# Antibody substitutions against an SRPBCC domain protein

A single phenylalanine stands out among the charged side chains and loop residues that make up much of this site. It lies on a strand of the target, an SRPBCC domain-containing protein from Nocardioides, whose sequence here may cover only one domain. The binder is an antibody Fv with a heavy chain (HC) and a light chain (LC).

Target sequence: MDLSPIVVEQVVPVGPDAAFTAFTRDLGAWWDPRLTPDPATYTGVDLDPEVGGEVAMRHGDERFVWGRVSAWEPGVRYAQSFTLALDRAHPTSLEVTFAAEEGGTRVRLTHGGWTAENGHRRGTFGEWGLLLGRYAQHVAGAAG

Starting design: VH: QVQLLESGAVLARPGTSVKISCKASGFNIKKYGMHWVKQRPGQGLEWIGGNYLRKGLTMYDPKFQGRVTITADTSTSTVFMELSSLRSEDTAVYYCARRGPSGFKYWGQGTLVTVSS VL: DIQMTQSPSSLSASVGDRVTITCKASQDIRLYLSWYQQKPEKAPKSLIYYAINLTDGVPSRFSGSGSGTDYTLTISSLQPEDFATYYCLQYYSYPLTFGGGTKVEIK

Folding the sequences together gives this model.
Amino acid sequence: MDLSPIVVEQVVPVGPDAAFTAFTRDLGAWWDPRLTPDPATYTGVDLDPEVGGEVAMRHGDERFVWGRVSAWEPGVRYAQSFTLALDRAHPTSLEVTFAAEEGGTRVRLTHGGWTAENGHRRGTFGEWGLLLGRYAQHVAGAAG
Amino acid sequence: QVQLLESGAVLARPGTSVKISCKASGFNIKKYGMHWVKQRPGQGLEWIGGNYLRKGLTMYDPKFQGRVTITADTSTSTVFMELSSLRSEDTAVYYCARRGPSGFKYWGQGTLVTVSS
Amino acid sequence: DIQMTQSPSSLSASVGDRVTITCKASQDIRLYLSWYQQKPEKAPKSLIYYAINLTDGVPSRFSGSGSGTDYTLTISSLQPEDFATYYCLQYYSYPLTFGGGTKVEIK
């Protein structure tokens, strides 16, 4: 059973602070509705921007909490617990780092915290590259 | 509190039409998909169609396409299903249900439609 | 159209038994599967959504598992109120389709 983190990267054409803001404040705008509990009722993501804050998908008047912020370091690092499509008793973790480089920011997303209890689900998370691509398109559109 | 209240039982003749209603309270019907589900006596559940007012979208199972029309009146918070060219196999209980993140969490009590000659 | 093959169609069990019901989809439905309980002359009641999430108010003895085409509802210790018919529903693509149902009867 492979319990190693899932890692994907993108380089985006904005500075680290703008990349961080686009990742966090705009999360609901670039997230793929097909990767929510119900695409038909999805309207966005509420993210409380502080350690311990809830990360919740909105569906009509209802909220689906799928994470809690574990790191909030603007322009540097965002992290949260991750329970979308997972048993809430055995959460995983999502970490996103932002590193300045010439011409933009290298954004690295790591989905880790795989254990014997949740590792059977790891194979269902093959779409992080597509999701980070949506984020990159969102950033490029705003920069353009 | 969320509630879906359906119209009363209907006795209809083959070849005619029936229109049943589902009055919603406790939520805004524009924010959710409102769906209809058929269950013949002693049989399983069968999806008919759904209406998403905010999206301007109505979808039907092909088996009912052309015979079923789902509409809504937001001023009365009521969804309707009209089924035409009734046949004996249309004898069933018809449920309305609200689609949300928990699937179909809220259901009407069901409307029995009986089609007999 | 996505076909949902639910098995078994019926089973007999005793209070305290572990019960397992399966649904197989004709194609990958990406966790867009829900489970419902229905008692005679009542509307269905939501149990599980998004394959594994317990609907609020549903006892923890109910659990969902699976991915891709193969999904399972488990009742870890059957209670008297659990004798009912159970249905899966795929909501990945239209038309939405239910499994054929599983009637759980007292032995």

Numbering runs sequentially along each chain and follows no antibody scheme. Binder residues carry HC or LC, and all others belong to the target. Every structure and binding outcome below is a prediction, with no experimental measurement behind it. Each trial modifies the baseline, the best design up to that point, and is compared with it.

1. With HC Y52R + LC I52L, computed binding goes up sharply. The starting design has no reliable placement on the target, so there are no earlier contacts to compare. Now HC Arg52, in CDR-H2, rests against target Ala40 and hydrogen-bonds to its backbone. LC Leu52, in CDR-L2, lies against Ala85, Leu86 and Arg121, where two nonpolar side chains and an arginine's hydrocarbon stem plausibly suit a leucine. The trial cannot divide the credit, and both substitutions enter the baseline.

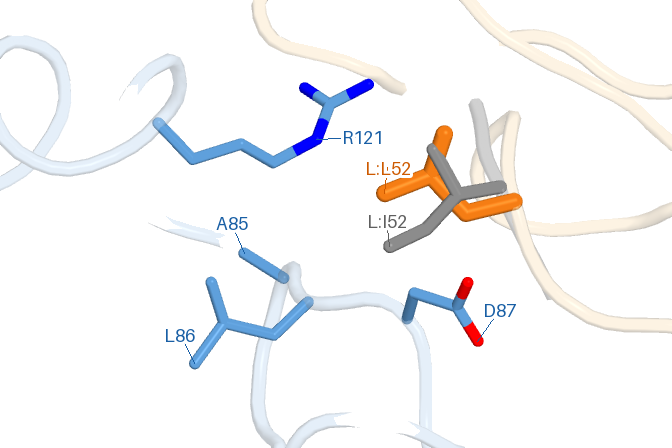
LC I52L is shown with the old side chain in gray, the new one in orange, and target Ala85, Leu86, Asp87 and Arg121 in blue. Each close-up shows one of several predicted models, with close polar atoms joined by dashes; the text counts only contacts that most of the models share.

2. LC Y49G + LC L52P is predicted to weaken binding greatly. In the baseline, the framework residue LC Tyr49 leans on target Phe64, while LC Leu52 covers the patch around Leu86. The variant has no dependable pose. Glycine removes the aromatic ring and proline restricts the CDR-L2 backbone, so either could be responsible. Neither is kept.

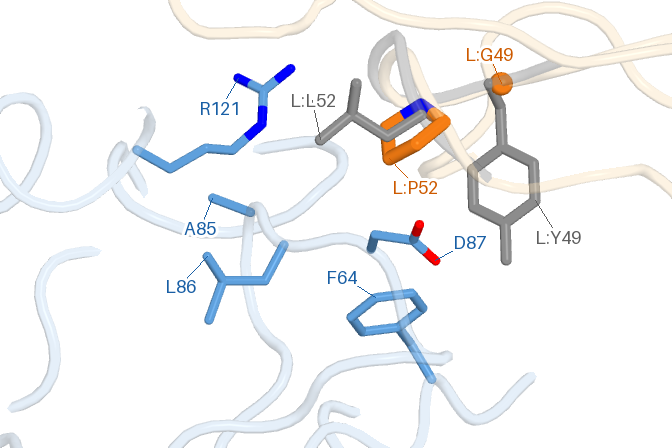
LC Y49G + LC L52P is overlaid on the earlier design's pose, beside target Phe64, Ala85, Leu86, Asp87 and Arg121.

3. For LC Y49R + LC Y91H, predicted affinity decreases steeply. Two tyrosines are replaced: LC Tyr49 beside Phe64, and LC Tyr91 of CDR-L3, which contacts Asp38 and hydrogen-bonds to the Pro37 backbone. The new complex is too uncertain to yield contacts. Arginine may be a poor partner for the phenyl ring here, and histidine may be too short to reach the backbone as the tyrosine does. The baseline stays.

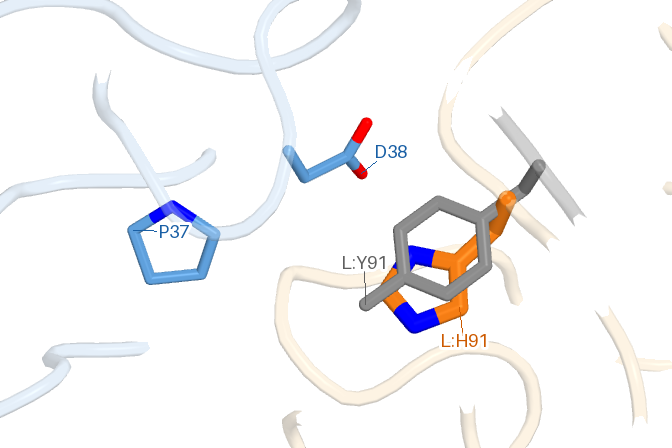
LC Y91H appears with target Pro37 and Asp38.

4. After HC R52E + LC Y50L, the modelled interaction gets much weaker. Beforehand, HC Arg52 bonds to the Ala40 backbone, and LC Tyr50 of CDR-L2 spans two target loops, touching Thr36, Pro37, Leu84 and Ala85. Afterward the antibody has no settled position. A charged glutamate cannot donate a hydrogen bond as arginine can, and leucine lacks the broad face of a tyrosine. Either loss might explain the result, and the pair is dropped.

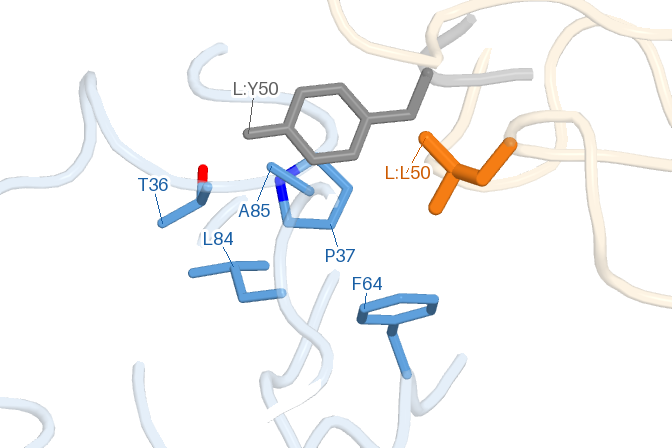
LC Y50L is drawn among target Thr36, Pro37, Phe64, Leu84 and Ala85.

5. Under HC K31L + HC Y32K, predicted binding is reduced. Both original CDR-H1 residues lie against the target's turn at Gly60 and Asp61. HC Lys31 forms a salt bridge with Asp61, and HC Tyr32 hydrogen-bonds to the backbone of Asp61 and Glu62. The variant cannot be placed with confidence. Moving the positive charge along by one residue apparently fails to make up for the original lysine and ring, so the baseline stands.

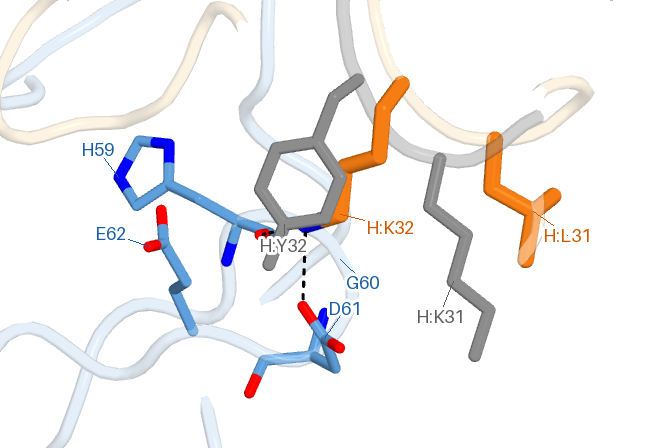
HC K31L + HC Y32K is shown near target His59, Gly60, Asp61 and Glu62.

6. With HC N28D + LC R30H, computed binding goes far down. HC Asn28, in CDR-H1, only grazes Asp61, whereas LC Arg30, in CDR-L1, forms a salt bridge with Glu127. No trustworthy pose remains after the change. Aspartate would put a negative charge near Asp61, and a mostly neutral histidine would probably give up the salt bridge. Both seem ill suited to these acidic partners, and neither is carried forward.

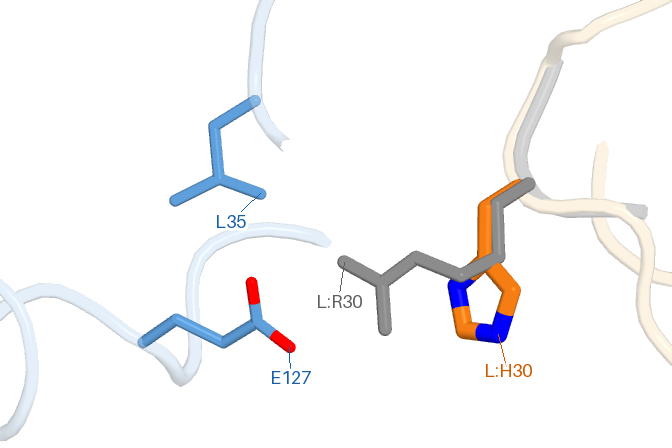
LC R30H is pictured with target Leu35 and Glu127.

7. LC Y49S + LC L52S leaves predicted binding greatly reduced. Small polar serines replace the ring that meets Phe64 and the leucine that meets Ala85, Leu86 and Arg121, and the binding mode becomes uncertain. Serine has none of the unusual backbone behavior of the glycine and proline in trial 2, so lost nonpolar contact is a reasonable explanation for both trials. The baseline is retained.

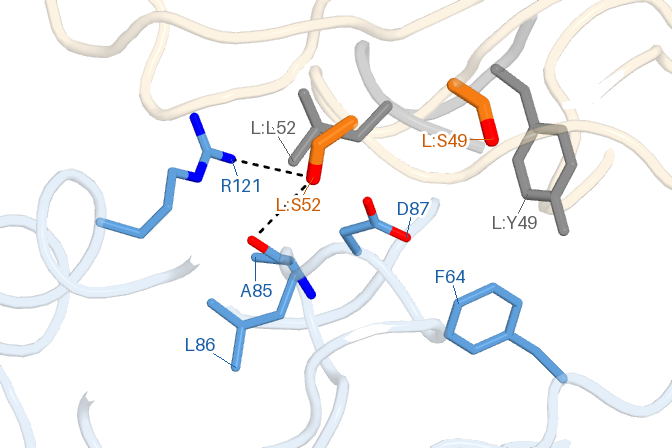
LC Y49S + LC L52S appears alongside target Phe64, Ala85, Leu86, Asp87 and Arg121.

8. LC L52H, on its own, is predicted to weaken binding severely. The leucine's fit against Ala85, Leu86 and Arg121 gives way to a complex with no clear arrangement. Because this is a single substitution, the loss belongs to LC position 52. A flat, polar imidazole probably matches the patch less well than leucine in both shape and chemistry. LC Leu52 stays.

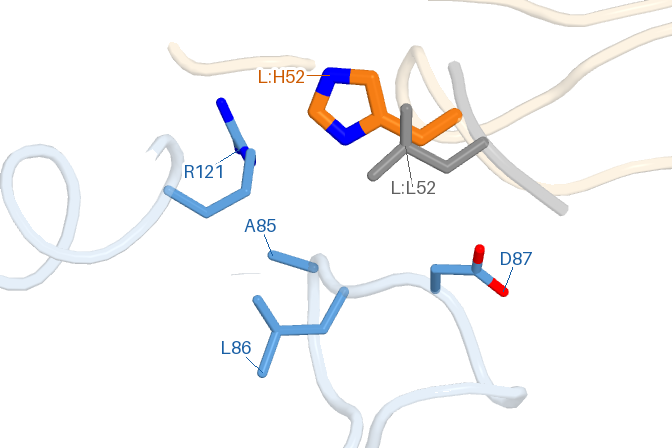
LC L52H is shown against target Ala85, Leu86, Asp87 and Arg121.

9. With HC P101L, predicted affinity increases substantially. In CDR-H3, HC Pro101 touches His59 and Glu62. The leucine keeps those partners, reaches Pro37 and Phe64 as well, and makes a hydrogen bond from its backbone to Glu62. The gain probably reflects a longer nonpolar side chain bridging the target's loop and strand, and perhaps the backbone NH that proline lacks. Although HC Tyr32 loses its packing against Asp61 and Glu62, this variant becomes the baseline.

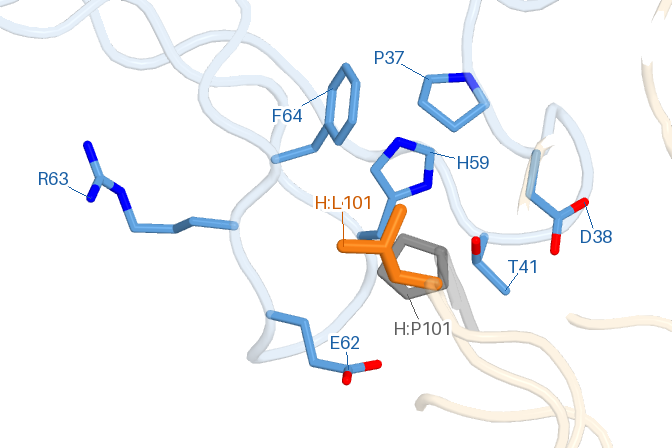
HC P101L is drawn with target Pro37, Asp38, Thr41, His59, Glu62, Arg63 and Phe64.

10. After HC R99H + LC Y32R, the modelled interaction gets stronger. In CDR-H3, the salt bridge from HC Arg99 to Asp38 disappears, and the histidine merely brushes Asp38 and Thr41. In CDR-L1, LC Arg32 preserves the tyrosine's hydrogen bonds to the backbone of Arg34 and Thr36, but gives up its contact with Pro37 and Pro39. Elsewhere, HC Ser102 gains a hydrogen bond to Glu62, HC Lys31 settles against Gly60 and HC Tyr32 against Glu62, while LC Tyr91 leaves Asp38. These mixed changes do not clearly explain the improvement. Both substitutions join the baseline.

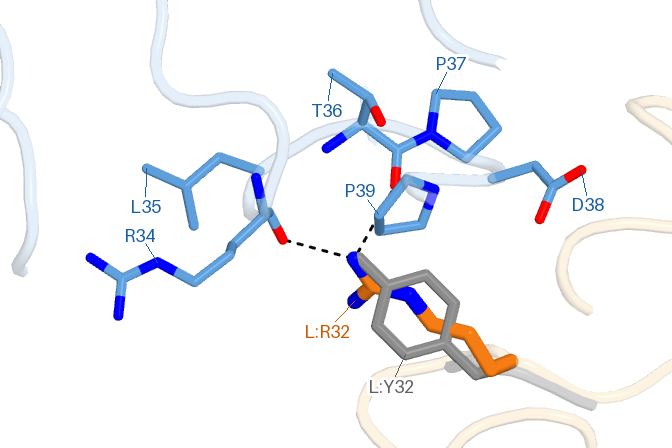
LC Y32R appears beside target Arg34, Leu35, Thr36, Pro37, Asp38 and Pro39.

11. For LC L52F + LC N53S, computed binding goes down sharply. LC Leu52 now touches Leu86 and Arg121, and phenylalanine meets both of them plus Ala85. Its CDR-L2 neighbor LC Asn53 lies against Phe64 and hydrogen-bonds to Arg88, whereas serine loses that bond and scarcely reaches the ring. HC Tyr32 also loses its packing with Glu62. The shorter serine may account for the drop, though an awkward fit of the bulky phenylalanine cannot be excluded. The pair is discarded.

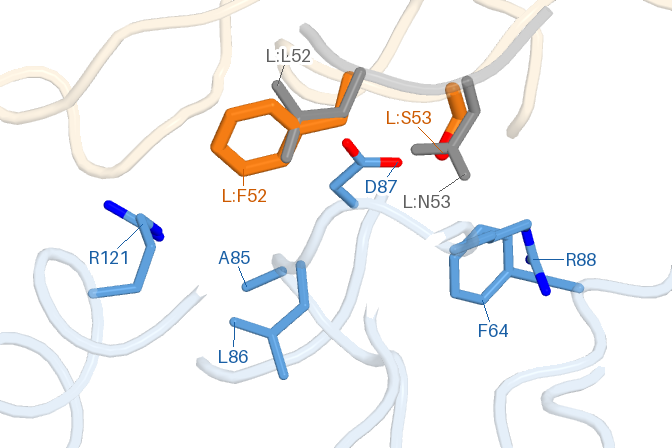
LC L52F + LC N53S is shown with target Phe64, Ala85, Leu86, Asp87, Arg88 and Arg121.

12. HC G100N + LC R32K leaves predicted binding essentially unchanged. HC Gly100, in CDR-H3, makes only glancing contacts, while asparagine rests on Thr41 and hydrogen-bonds to Asp61, Glu62 and the His59 backbone. LC Lys32 keeps the arginine's backbone bonds and adds contact with Pro37 and Pro39. Neighbors rearrange too, with the Asp61 salt bridge passing from HC Lys31 to HC Arg98. The cost of stripping water from polar groups may cancel the added bonds. The baseline remains as it is.

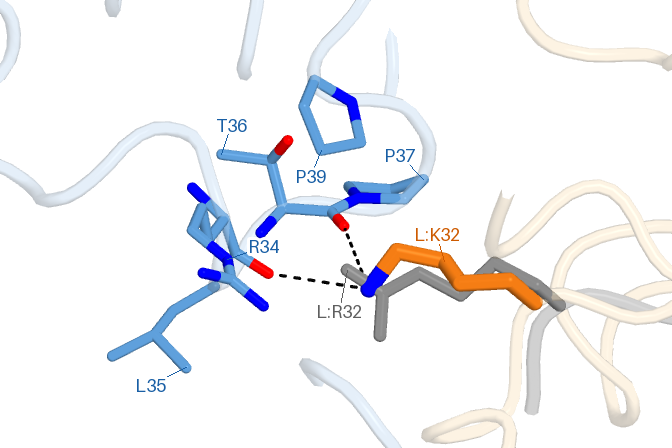
LC R32K is pictured near target Arg34, Leu35, Thr36, Pro37 and Pro39.

13. With LC N53I, predicted affinity decreases. Isoleucine still contacts Phe64, but it cannot form the asparagine's hydrogen bond to Arg88, and LC Tyr91 loses its bond to the Pro37 backbone as well. Together with trial 11, this suggests that the position favors a side chain that both reaches the ring and offers Arg88 a polar partner. LC Asn53 is retained.

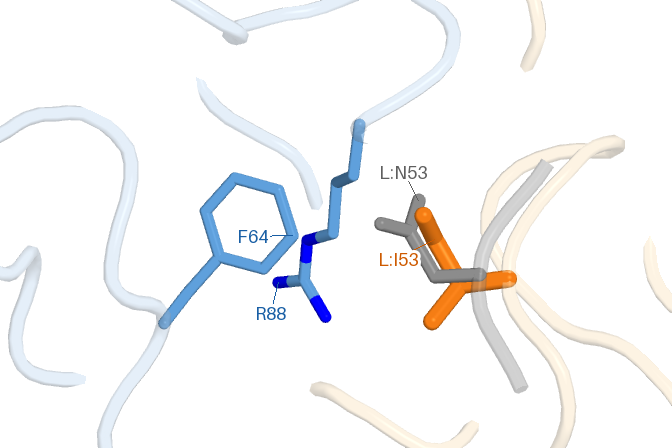
LC N53I is drawn with target Phe64 and Arg88.

14. HC R52Y + HC S102Q is predicted to strengthen binding. The restored HC Tyr52 gives up the arginine's bond to the Ala40 backbone but lies against both Ala40 and Thr41, and HC Lys55 gains contact with Ala40. In CDR-H3, HC Gln102 only skims Glu62, to which the serine makes a hydrogen bond. Broader packing around Ala40 may outweigh the lost bonds, but neither substitution can be credited alone. Both are kept. The tyrosine's return also hints that LC I52L matters more in trial 1, although the surrounding sequence differs.

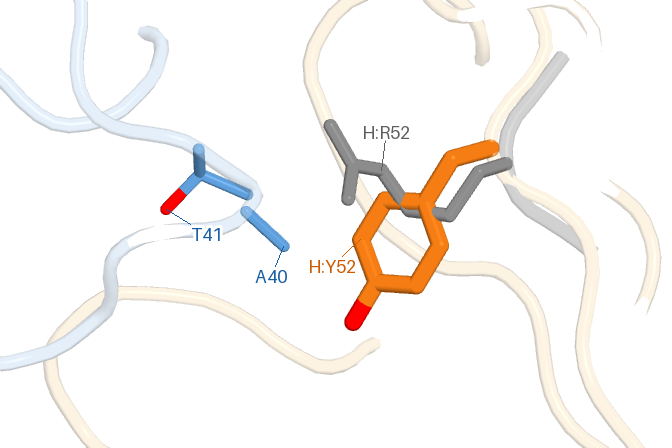
HC R52Y appears next to target Ala40 and Thr41.

The best design overall comes from trial 14 and differs from the start by HC R99H + HC P101L + HC S102Q + LC Y32R + LC I52L. Its predicted binding is greatly improved, and its interface is modelled with confidence.

Final design: VH: QVQLLESGAVLARPGTSVKISCKASGFNIKKYGMHWVKQRPGQGLEWIGGNYLRKGLTMYDPKFQGRVTITADTSTSTVFMELSSLRSEDTAVYYCARHGLQGFKYWGQGTLVTVSS VL: DIQMTQSPSSLSASVGDRVTITCKASQDIRLRLSWYQQKPEKAPKSLIYYALNLTDGVPSRFSGSGSGTDYTLTISSLQPEDFATYYCLQYYSYPLTFGGGTKVEIK

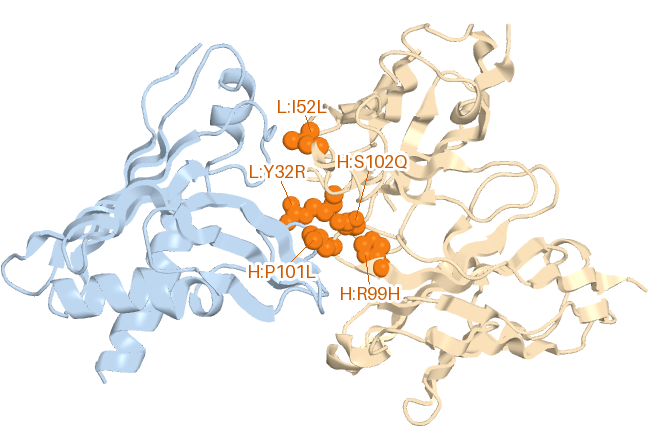
The whole final complex shows the target in pale blue and the binder in pale orange, with side chains that differ from the start as orange spheres.

For this target, the predictions favor a nonpolar and aromatic center with polar contacts around it. The clearest evidence supports two leucines: HC Leu101, bridging Pro37 and the strands bearing His59, Glu62 and Phe64, and LC Leu52, against Leu86 and Arg121. LC Asn53 supplies an amide that serves both Phe64 and Arg88. Tyrosines at LC 49, LC 50, LC 91 and HC 32 provide packing or bonds to the target backbone, and positive side chains at HC 31 and LC 30 pair with Asp61 and Glu127, though all of these are tested only in pairs. There is more latitude at LC 32, where tyrosine, arginine and lysine all bond to the backbone of Arg34 and Thr36, and at HC 52, where tyrosine or arginine can meet Ala40.

The predictions argue against histidine at LC 52 and isoleucine at LC 53. With less certainty, they also disfavor the other replacements tried for LC Leu52, removing the central tyrosines, and making the binder more negative near the target's acidic residues. Extra hydrogen bonds alone are no guarantee of stronger computed binding.